# A minibinder at the leucine-bearing loop of a FlgD Ig-like domain

A leucine on a short loop, flanked by a valine and an alanine, was the most distinctive residue of the site studied here. The target was a FlgD Ig-like domain-containing protein from the FCB group, and the binder was a helical minibinder of 86 residues. All structures and binding effects described here are model predictions, and experiments might show otherwise.

Target sequence: MQLKQNYPNPFNPATTIPFALSADLFANGHRPVVSLKIYNVLAQLVATPILQGSGEQVDNLQLSCSSATECSFSAYWDGNVRSTGQQAASGVYIYQLVVDGRRFTKKMIIMK

Starting binder: DEEEEELEMMLELFMIFMGPFFGPERLRGLFERAARSLARGGNYRAFLKFMTEFFMELDDEEMDEFWDQFIEAYERFRRRFERRRR

Co-folded model of the target and the binder:
């Protein structure tokens, strides 16, 4: 499974965060539980992006997949801070994917 | 608000003191510069600039390793701090 680099990066105001899960995670009818969280450099939670297609926030979200090998997903962040509703400032942000307790982390850049 | 400001200050201090142990040695100077910016009257713009530069210089493997260790250590520190206040 793989957390991928967001695109565009740098971005303003919105970005897409691709990730792929191994088909093995869906074996025997299992549905992995996924969260994708965005933090600022002070480790404060800034946002939870939405899954493209469904529009659901990627927050303890169960996913399904019909592929035999690898399942690709994309999350979308409009660049807004969840607590204020205002656009996030220019700077570095950290995004972390959690899949059934396993964690993967990357960084991204907002450039206004 | 007062509690949120205290938690933010606690995280900043934790970043300054503990961050160097989790990050690569080549970038430790950025934490020292960040610490000096806060000591000189809380210049948060300069602090954020140095922390941004730190994260910009990490490669993907370093970033993944740093973040996991830092967050885990910070959560343990925060819980101990909150217990002592009660």
């Amino acid at each position: 499974m793989q957390l991928k680099q967001n695109y565009p990066n740098p971005f303003n105001p919105a970005t897409t965060i691709p990730f792929a899960l191994s088909a093995d995670l869906f074996a025997n009818g299992h549905r992995p539980v996924v969260s994708l969280k965005i933090y600022n450099v002070l480790a404060q939670l800034v946002a939870t992006p939405i899954l493209q297609g469904s529009g659901e926030q990627v927050d303890n979200l169960q996913l399904s997949c019909s592929s035999a090998t690898e399942c690709s997903f994309s999350a979308y962040w409009d660049g807004n801070v969840r607590s204020t509703g205002q656009q996030a400032a220019s700077g570095v942000y950290i995004y972390q994917l959690v899949v059934d307790g396993r964690r993967f982390t990357k960084k991204m850049i907002i450039m206004k | 608000d007062e509690e949120e400001e205290e938690l933010e200050m606690m995280l900043e201090l934790f970043m300054i003191f503990m961050g160097p142990f989790f990050g690569p040695e080549r970038l430790r100077g950025l934490f020292e510069r960040a610490a000096r910016s806060l000591a000189r009257g809380g210049n948060y713009r300069a602090f954020l600039k140095f922390m941004t530069e730190f994260f910009m210089e990490l490669d993907d493997e370093e970033m993944d390793e740093f973040w996991d260790q830092f967050i885990e250590a910070y959560e343990r520190f925060r819980r101990r701090f909150e217990r002592r206040r009660r």

That leucine, target L42, was initially contacted by binder L11 on helix 1 and by F47 and L48 on helix 3. Further along helix 3, M51, T52, F55 and M56 covered target V41 and the strand residues V92, I94 and I109. The backbones of binder F55 and L58 hydrogen-bonded to target K107. On helix 4, W67 lay against target Y39, A43, I94 and T105, while D60, M63, D64 and D68 engaged the strands.

Each variant carried one or more swaps in the binder and was compared with the working design, the best obtained up to that point.

## The surroundings of target L42

Carrying E12L, the binder was predicted to bind about as readily as before. The glutamate on helix 1 had only grazed target L42, whereas the leucine packed against it, and binder D68 picked up a contact with target R103. Although leucine is a natural partner for leucine, the added contact brought no evident benefit, and the swap was not kept.

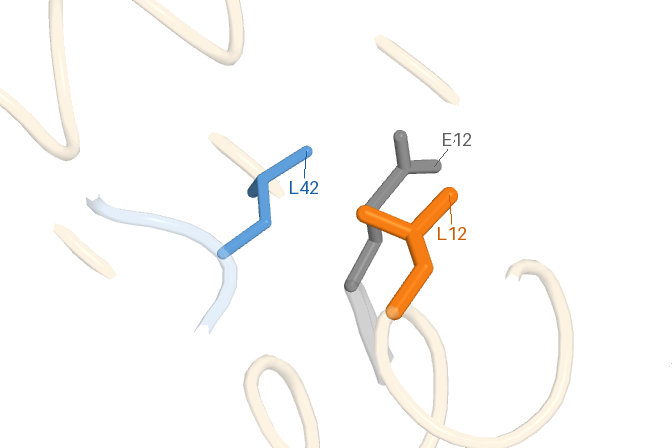
Binder swap E12L beside target L42, with the old side chain in gray, the new one in orange and the target's residues in blue. The close-ups each come from a single predicted structure, whose polar contacts are dashed; the text counts only contacts that most of the models share.

With F47W installed, the model expected an equivalent binder. Tryptophan rested on target L42 as phenylalanine had, suggesting that this helix 3 position had room for a larger ring but little use for it. F47 stayed.

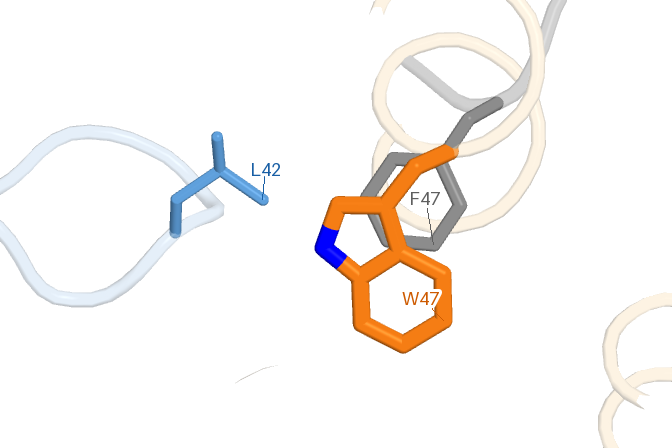
Binder swap F47W beside target L42.

For the F47A and Y74M variant, predicted binding persisted essentially unchanged. Alanine gave up the contact with target L42, while methionine on helix 4 reached target A43, which the tyrosine had not steadily touched. Binder F70 also met target L42, and M63 met target K107. Either the ring at 47 was dispensable or these gains offset its loss. Neither swap was carried forward.

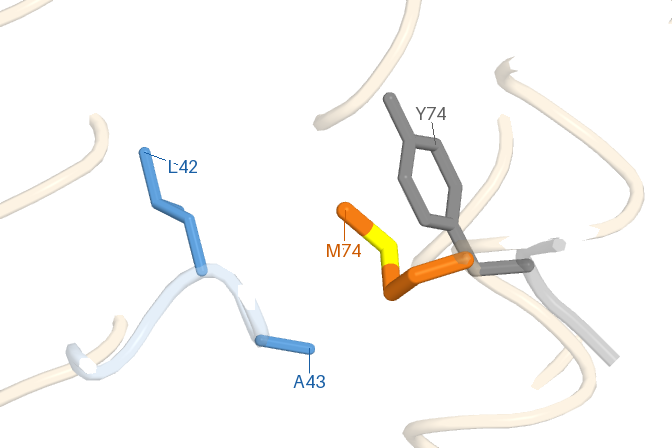
Binder swap Y74M near target L42 and A43, with the old binder laid onto the new pose.

## Helix 4 along the target's strands

In our computational screen, M63L with D64Q was predicted to strengthen binding. Methionine had packed on target I94 and T105, whereas leucine lay along T105, K106 and K107, where lysine stems can offer a nonpolar surface. Aspartate had hydrogen-bonded to target T105. The longer, neutral glutamine bonded to the backbone of both R103 and T105 and packed on F104 and T105, as suits an amide that can both donate and accept hydrogen bonds. Binder I71 also gained a contact with target Y39. The two swaps could not be credited separately, and both entered the working design.

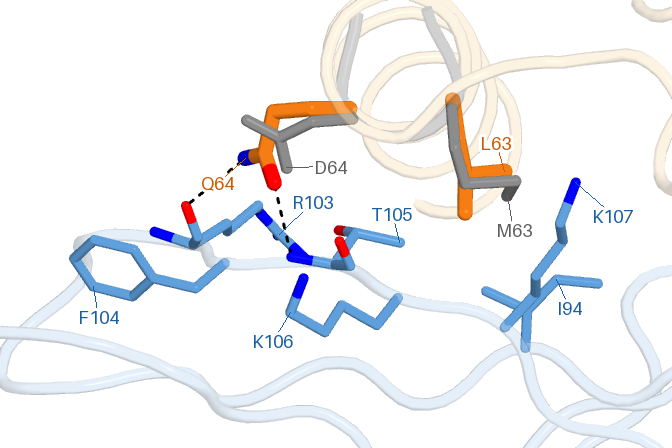
Binder swaps M63L and D64Q among target I94, R103, F104, T105, K106 and K107.

Our model estimated that L48E with I71L did not appreciably change binding. Glutamate merely brushed target V41 and L42, and binder M10 lost its contact with L42, while leucine at 71 preserved the packing on target Y39. This part of the loop's surroundings apparently tolerated some loss of nonpolar contact. The pair was set aside.

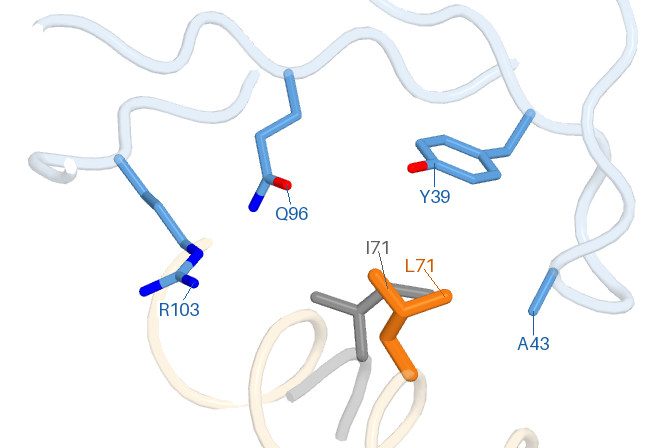
Binder swap I71L with target Y39, A43, Q96 and R103.

Given D60Q, the binder kept roughly the same predicted affinity. The salt bridge to target K106 gave way to a hydrogen bond with the backbone of T105, and binder E75 formed one with target Y39. The charge pair thus seemed replaceable by other polar contacts, though D60 was retained.

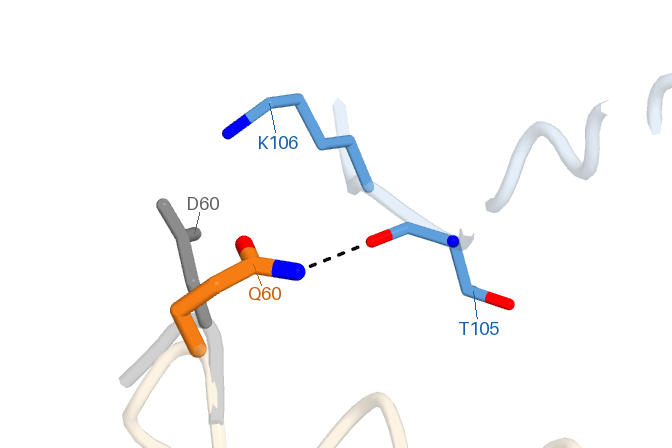
Binder swap D60Q beside target T105 and K106.

With D68E in place, the binder again appeared equivalent in the model. Aspartate had hydrogen-bonded to target Q96 and T105 and leaned on R103, while the longer glutamate only skimmed R103. Those bonds may have contributed little, as is common where water competes for polar groups. The working design was unchanged.

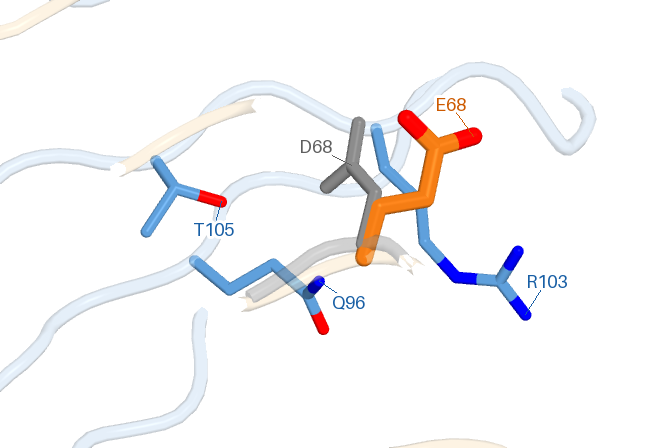
Binder swap D68E near target Q96, R103 and T105.

For the variant combining F55E, L63Y, W67Y and I71A, predicted binding deteriorated sharply. The model could not place the binder reliably, so the new contacts were unknown. The original residues had together covered target Y39, V41, A43, I94 and T105 through K107. Introducing a charge and reshaping so much nonpolar surface plausibly spoiled the fit, but no single swap could be blamed, and all were discarded.

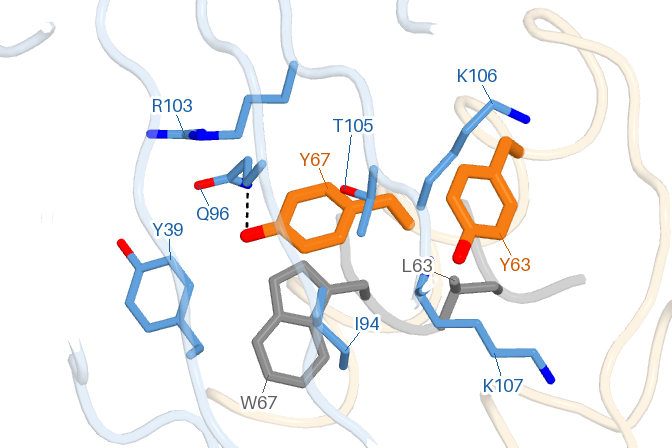
Binder swaps W67Y and L63Y with target Y39, I94, Q96, R103, T105, K106 and K107.

## The surface from target A43 to K107

In the screen, L58F with Y74D was predicted to weaken binding. Residue 58, in the loop between helices 3 and 4, kept its backbone hydrogen bond to target K107. Y74 packed on target A43 in the working design, and aspartate lost that contact. A short, charged side chain is a poor partner for a methyl group, although the phenylalanine may also have contributed. Neither swap was kept.

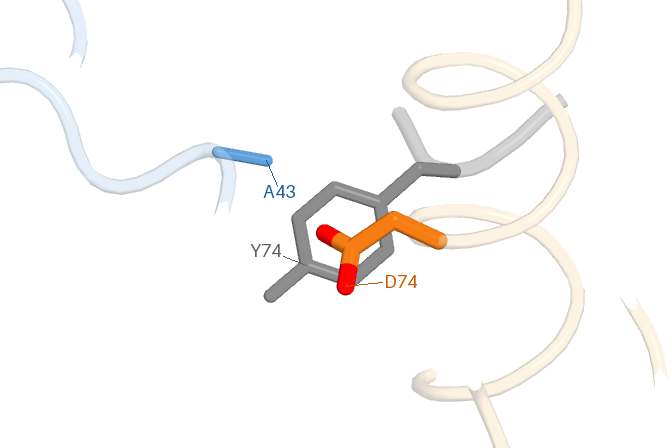
Binder swap Y74D near target A43.

The model estimated that M10L, F55W, W67A and I71L together diminished binding. Tryptophan at 55 kept the phenylalanine's contacts and added a hydrogen bond to the backbone of target V41, and leucine at 71 reached A43 as well as Y39. However, alanine at 67 touched only target T105, abandoning Y39, A43 and I94. Position 10 also let go of target L42, and M56 of target I109. Removal of the broad W67 ring was a likely, though unisolated, cause, and the variant was dropped.

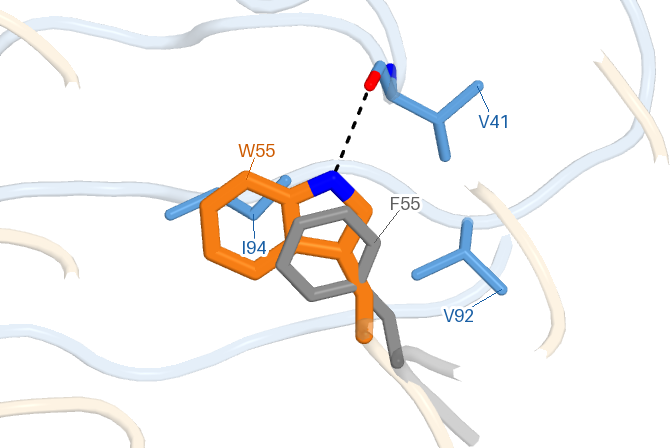
Binder swap F55W beside target V41, V92 and I94.

Bearing L48F and L63A, the binder was expected to bind far less readily. Phenylalanine touched both target V41 and L42, but alanine made no lasting contact with the T105 to K107 stretch, and the backbone hydrogen bond from binder M56 to target K107 disappeared. The contacts pointed toward a gap left at 63, without clearing the bulkier residue at 48. Both leucines stayed.

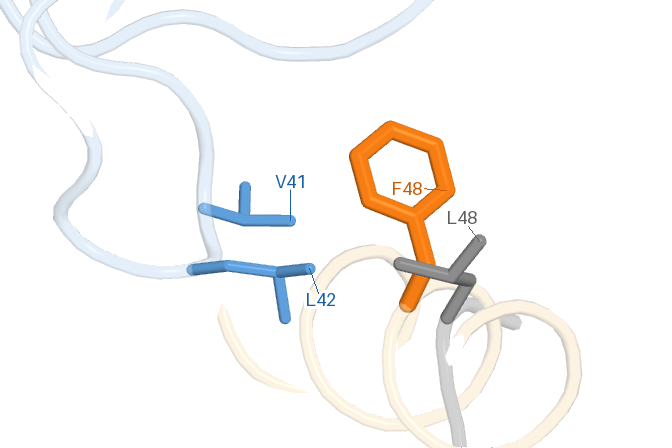
Binder swap L48F beside target V41 and L42.

With M10V and D68Q installed, the prediction was for a comparable binder. Valine scarcely reached target L42, and glutamine lost the aspartate's contacts with target Q96, R103 and T105. Together with D68E, this suggested that position 68 was peripheral. The swaps were not adopted.

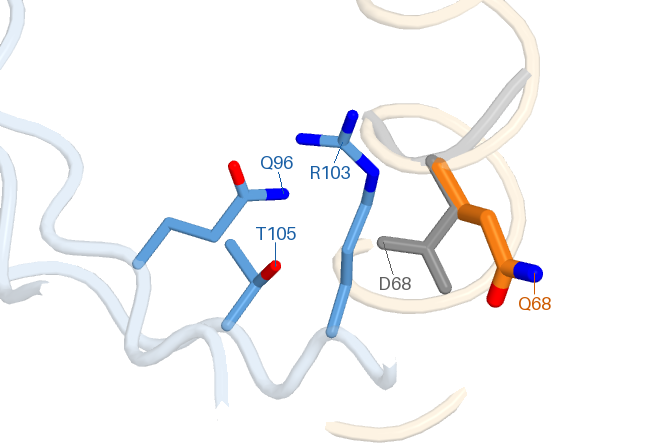
Binder swap D68Q near target Q96, R103 and T105.

For the L58Y, W67H, D68E and I71W variant, modelled binding fell steeply. No dependable pose emerged. Since D68E had been tolerated alone, suspicion fell on the other swaps. A smaller, more polar ring at 67 and a bulky one at 71 may have fitted poorly around target Y39. The working design stood.

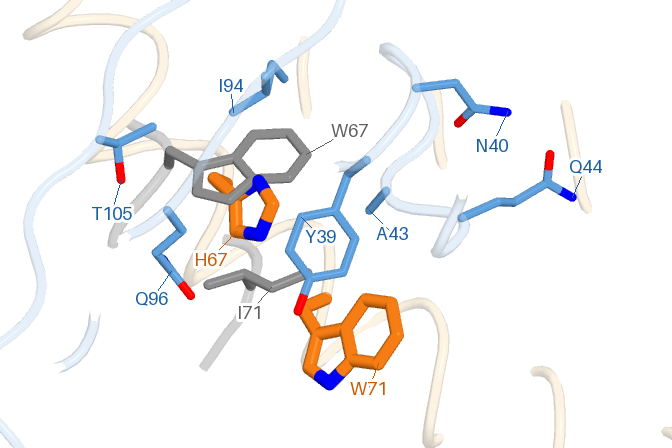
Binder swaps W67H and I71W with target Y39, N40, A43, Q44, I94, Q96 and T105.

## The turn between helices 3 and 4

The combination of F14G, L48F, L58M and L63A was predicted to weaken binding severely. The binder's position on the target was left unresolved. This variant repeated the unfavorable L48F and L63A pair, and it also replaced a ring that had packed on target L42 with glycine, which tends to destabilize helices. It revealed little about L58M, and none of it was retained.

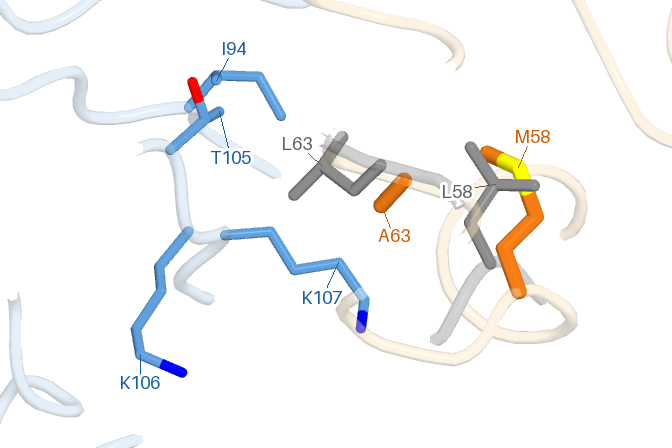
Binder swaps L63A and L58M with target I94, T105, K106 and K107.

Our model estimated that M56Y with L63F greatly diminished binding. Again it found no trustworthy arrangement of the complex. M56 had packed on target V92 and I109, and L63 on T105 through K107. Rigid rings may have been harder to accommodate on these strands than aliphatic chains, though either swap could have been responsible. Both were rejected.

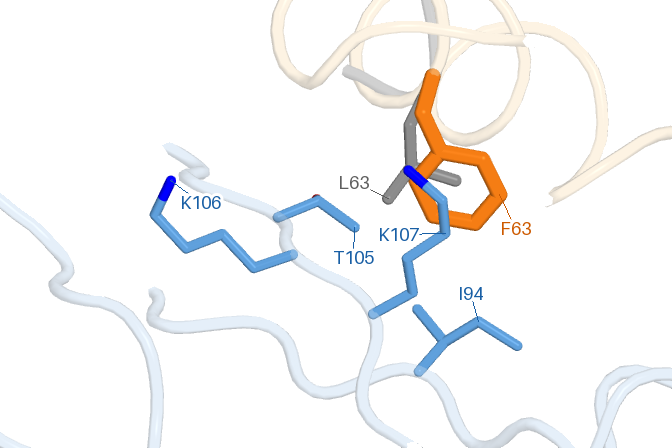
Binder swap L63F with target I94, T105, K106 and K107.

## Helix 4 from the target's strands to its loop

With L13T, E57A, F70Y and Y74M, the binder was predicted to bind more readily. Position 13 made no steady contact with the target, and position 57 only grazed target K107, before and after. Tyrosine at 70 kept the phenylalanine's packing on target A43, extended it to V41 and hydrogen-bonded to the V41 backbone. Methionine at 74 continued to cover A43. Binder M10 lost its contact with target L42, and F55 its contact with target I94. A hydroxyl meeting the loop's backbone was an attractive explanation, but F70Y was never tested alone. All four swaps joined the working design.

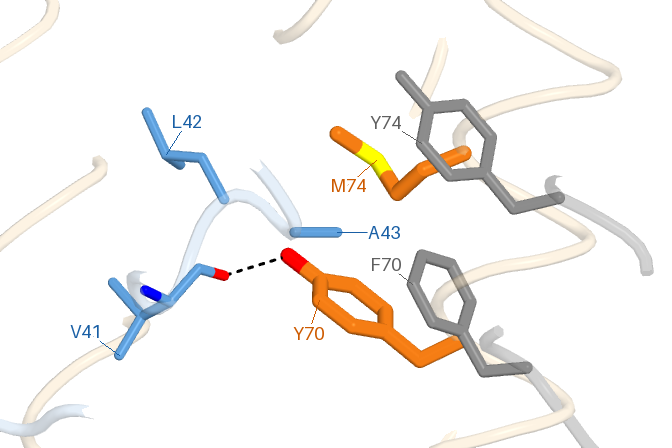
Binder swaps F70Y and Y74M beside target V41, L42 and A43.

With F47H and L63K installed, the model expected a far inferior binder. Neither new residue held a steady contact with the target, and binder Y70 lost its packing on target V41, although R78 reached target Q44. Because an earlier variant had tolerated alanine at 47, L63K was the likelier cause, putting a positive charge where leucine had lain beside target K106 and K107. The pair was discarded.

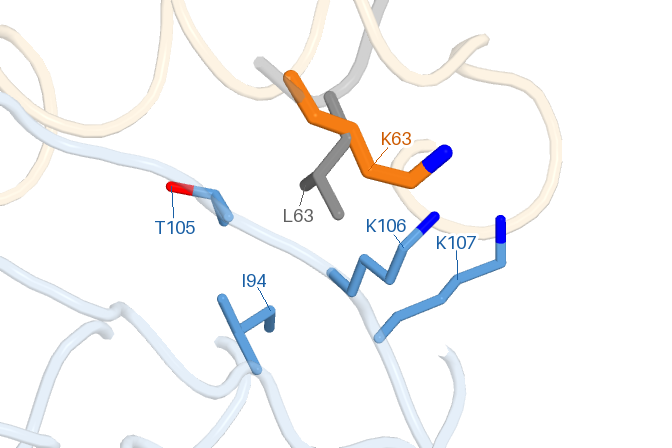
Binder swap L63K with target I94, T105, K106 and K107.

For the F77I variant, predicted binding improved greatly. Neither side chain at this helix 4 position made steady contact with the target. Elsewhere, binder L7 gained contacts with target L42 and Q44, and M51 with L42, while F47 left L42 and W67 left A43. The smaller residue may have let the helices settle differently around the loop, but the contacts alone did not explain the size of the effect. F77I became part of the working design.

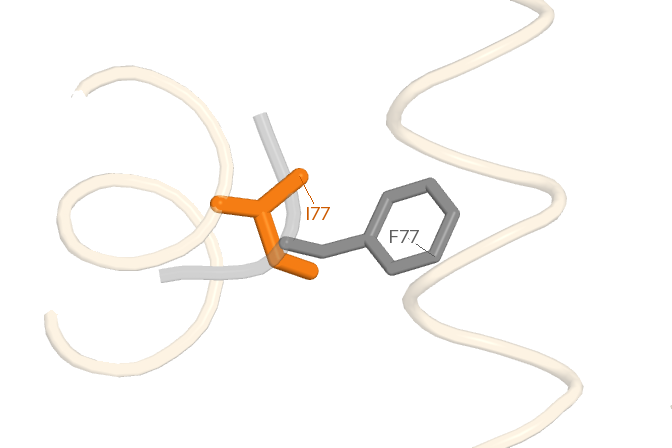
Binder swap F77I, with no target residue close enough to be drawn.

In the screen, A57D with L63T was predicted to weaken binding drastically. Aspartate at 57 remained at the fringe of target K107, while threonine made only glancing contact with target I94, T105 and K107. Binder L7 and L11 lost their hold on the target's loop, which new packing by F47, F55 and Q64 evidently did not offset. Threonine was probably too short and polar to replace leucine, although its effect was not isolated. Neither swap was kept.

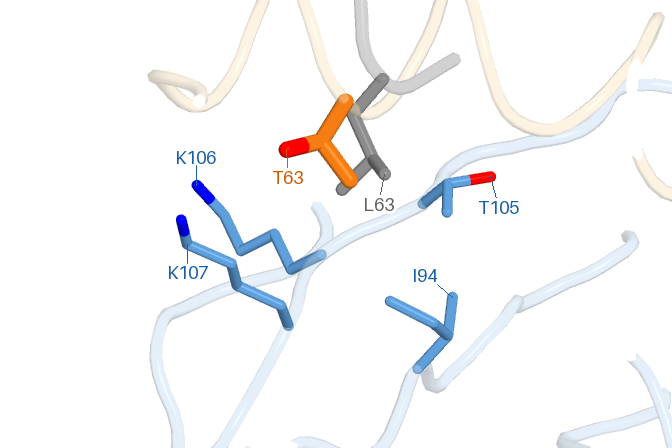
Binder swap L63T with target I94, T105, K106 and K107.

## The assembled interface

The best design overall carried L13T, E57A, M63L, D64Q, F70Y, Y74M and F77I. It was predicted to bind far better than the starting binder, and its interface was modelled with confidence.

Final binder: DEEEEELEMMLETFMIFMGPFFGPERLRGLFERAARSLARGGNYRAFLKFMTEFFMALDDEELQEFWDQYIEAMERIRRRFERRRR

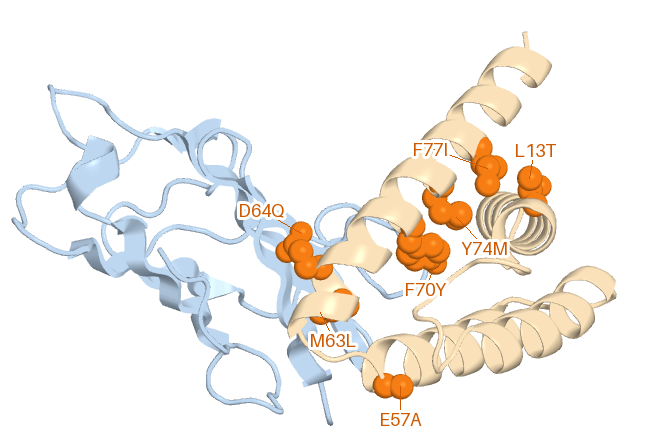
The whole final complex, with the target in pale blue, the binder in pale orange and the side chains that differ from the start as orange spheres.

## What this target wants from a binder

The predictions favored a largely nonpolar enclosure for the target's V41, L42 and A43, supplied by binder L7, L11, Y44, L48, M51, F55, I71 and M74, with Y70 adding a hydrogen bond to the loop's backbone. The smaller isoleucine was preferred to phenylalanine at 77, away from the target itself.

On the strands, the favored arrangement placed a broad tryptophan at binder 67 across target Y39, I94 and T105, a leucine at 63 along T105 to K107, and a glutamine at 64 against the T105 backbone. Binder M56 covered target V92 and I109, and the backbone of binder residues 55, 56 and 58 hydrogen-bonded to target K107. Binder positions 12, 47, 60 and 68 appeared more permissive.

The predictions argued against small, polar, charged or aromatic replacements for binder L63, against shrinking W67, and against aspartate at 74. Each of these came with other swaps, so the warnings remain inferences, most consistently supported at position 63.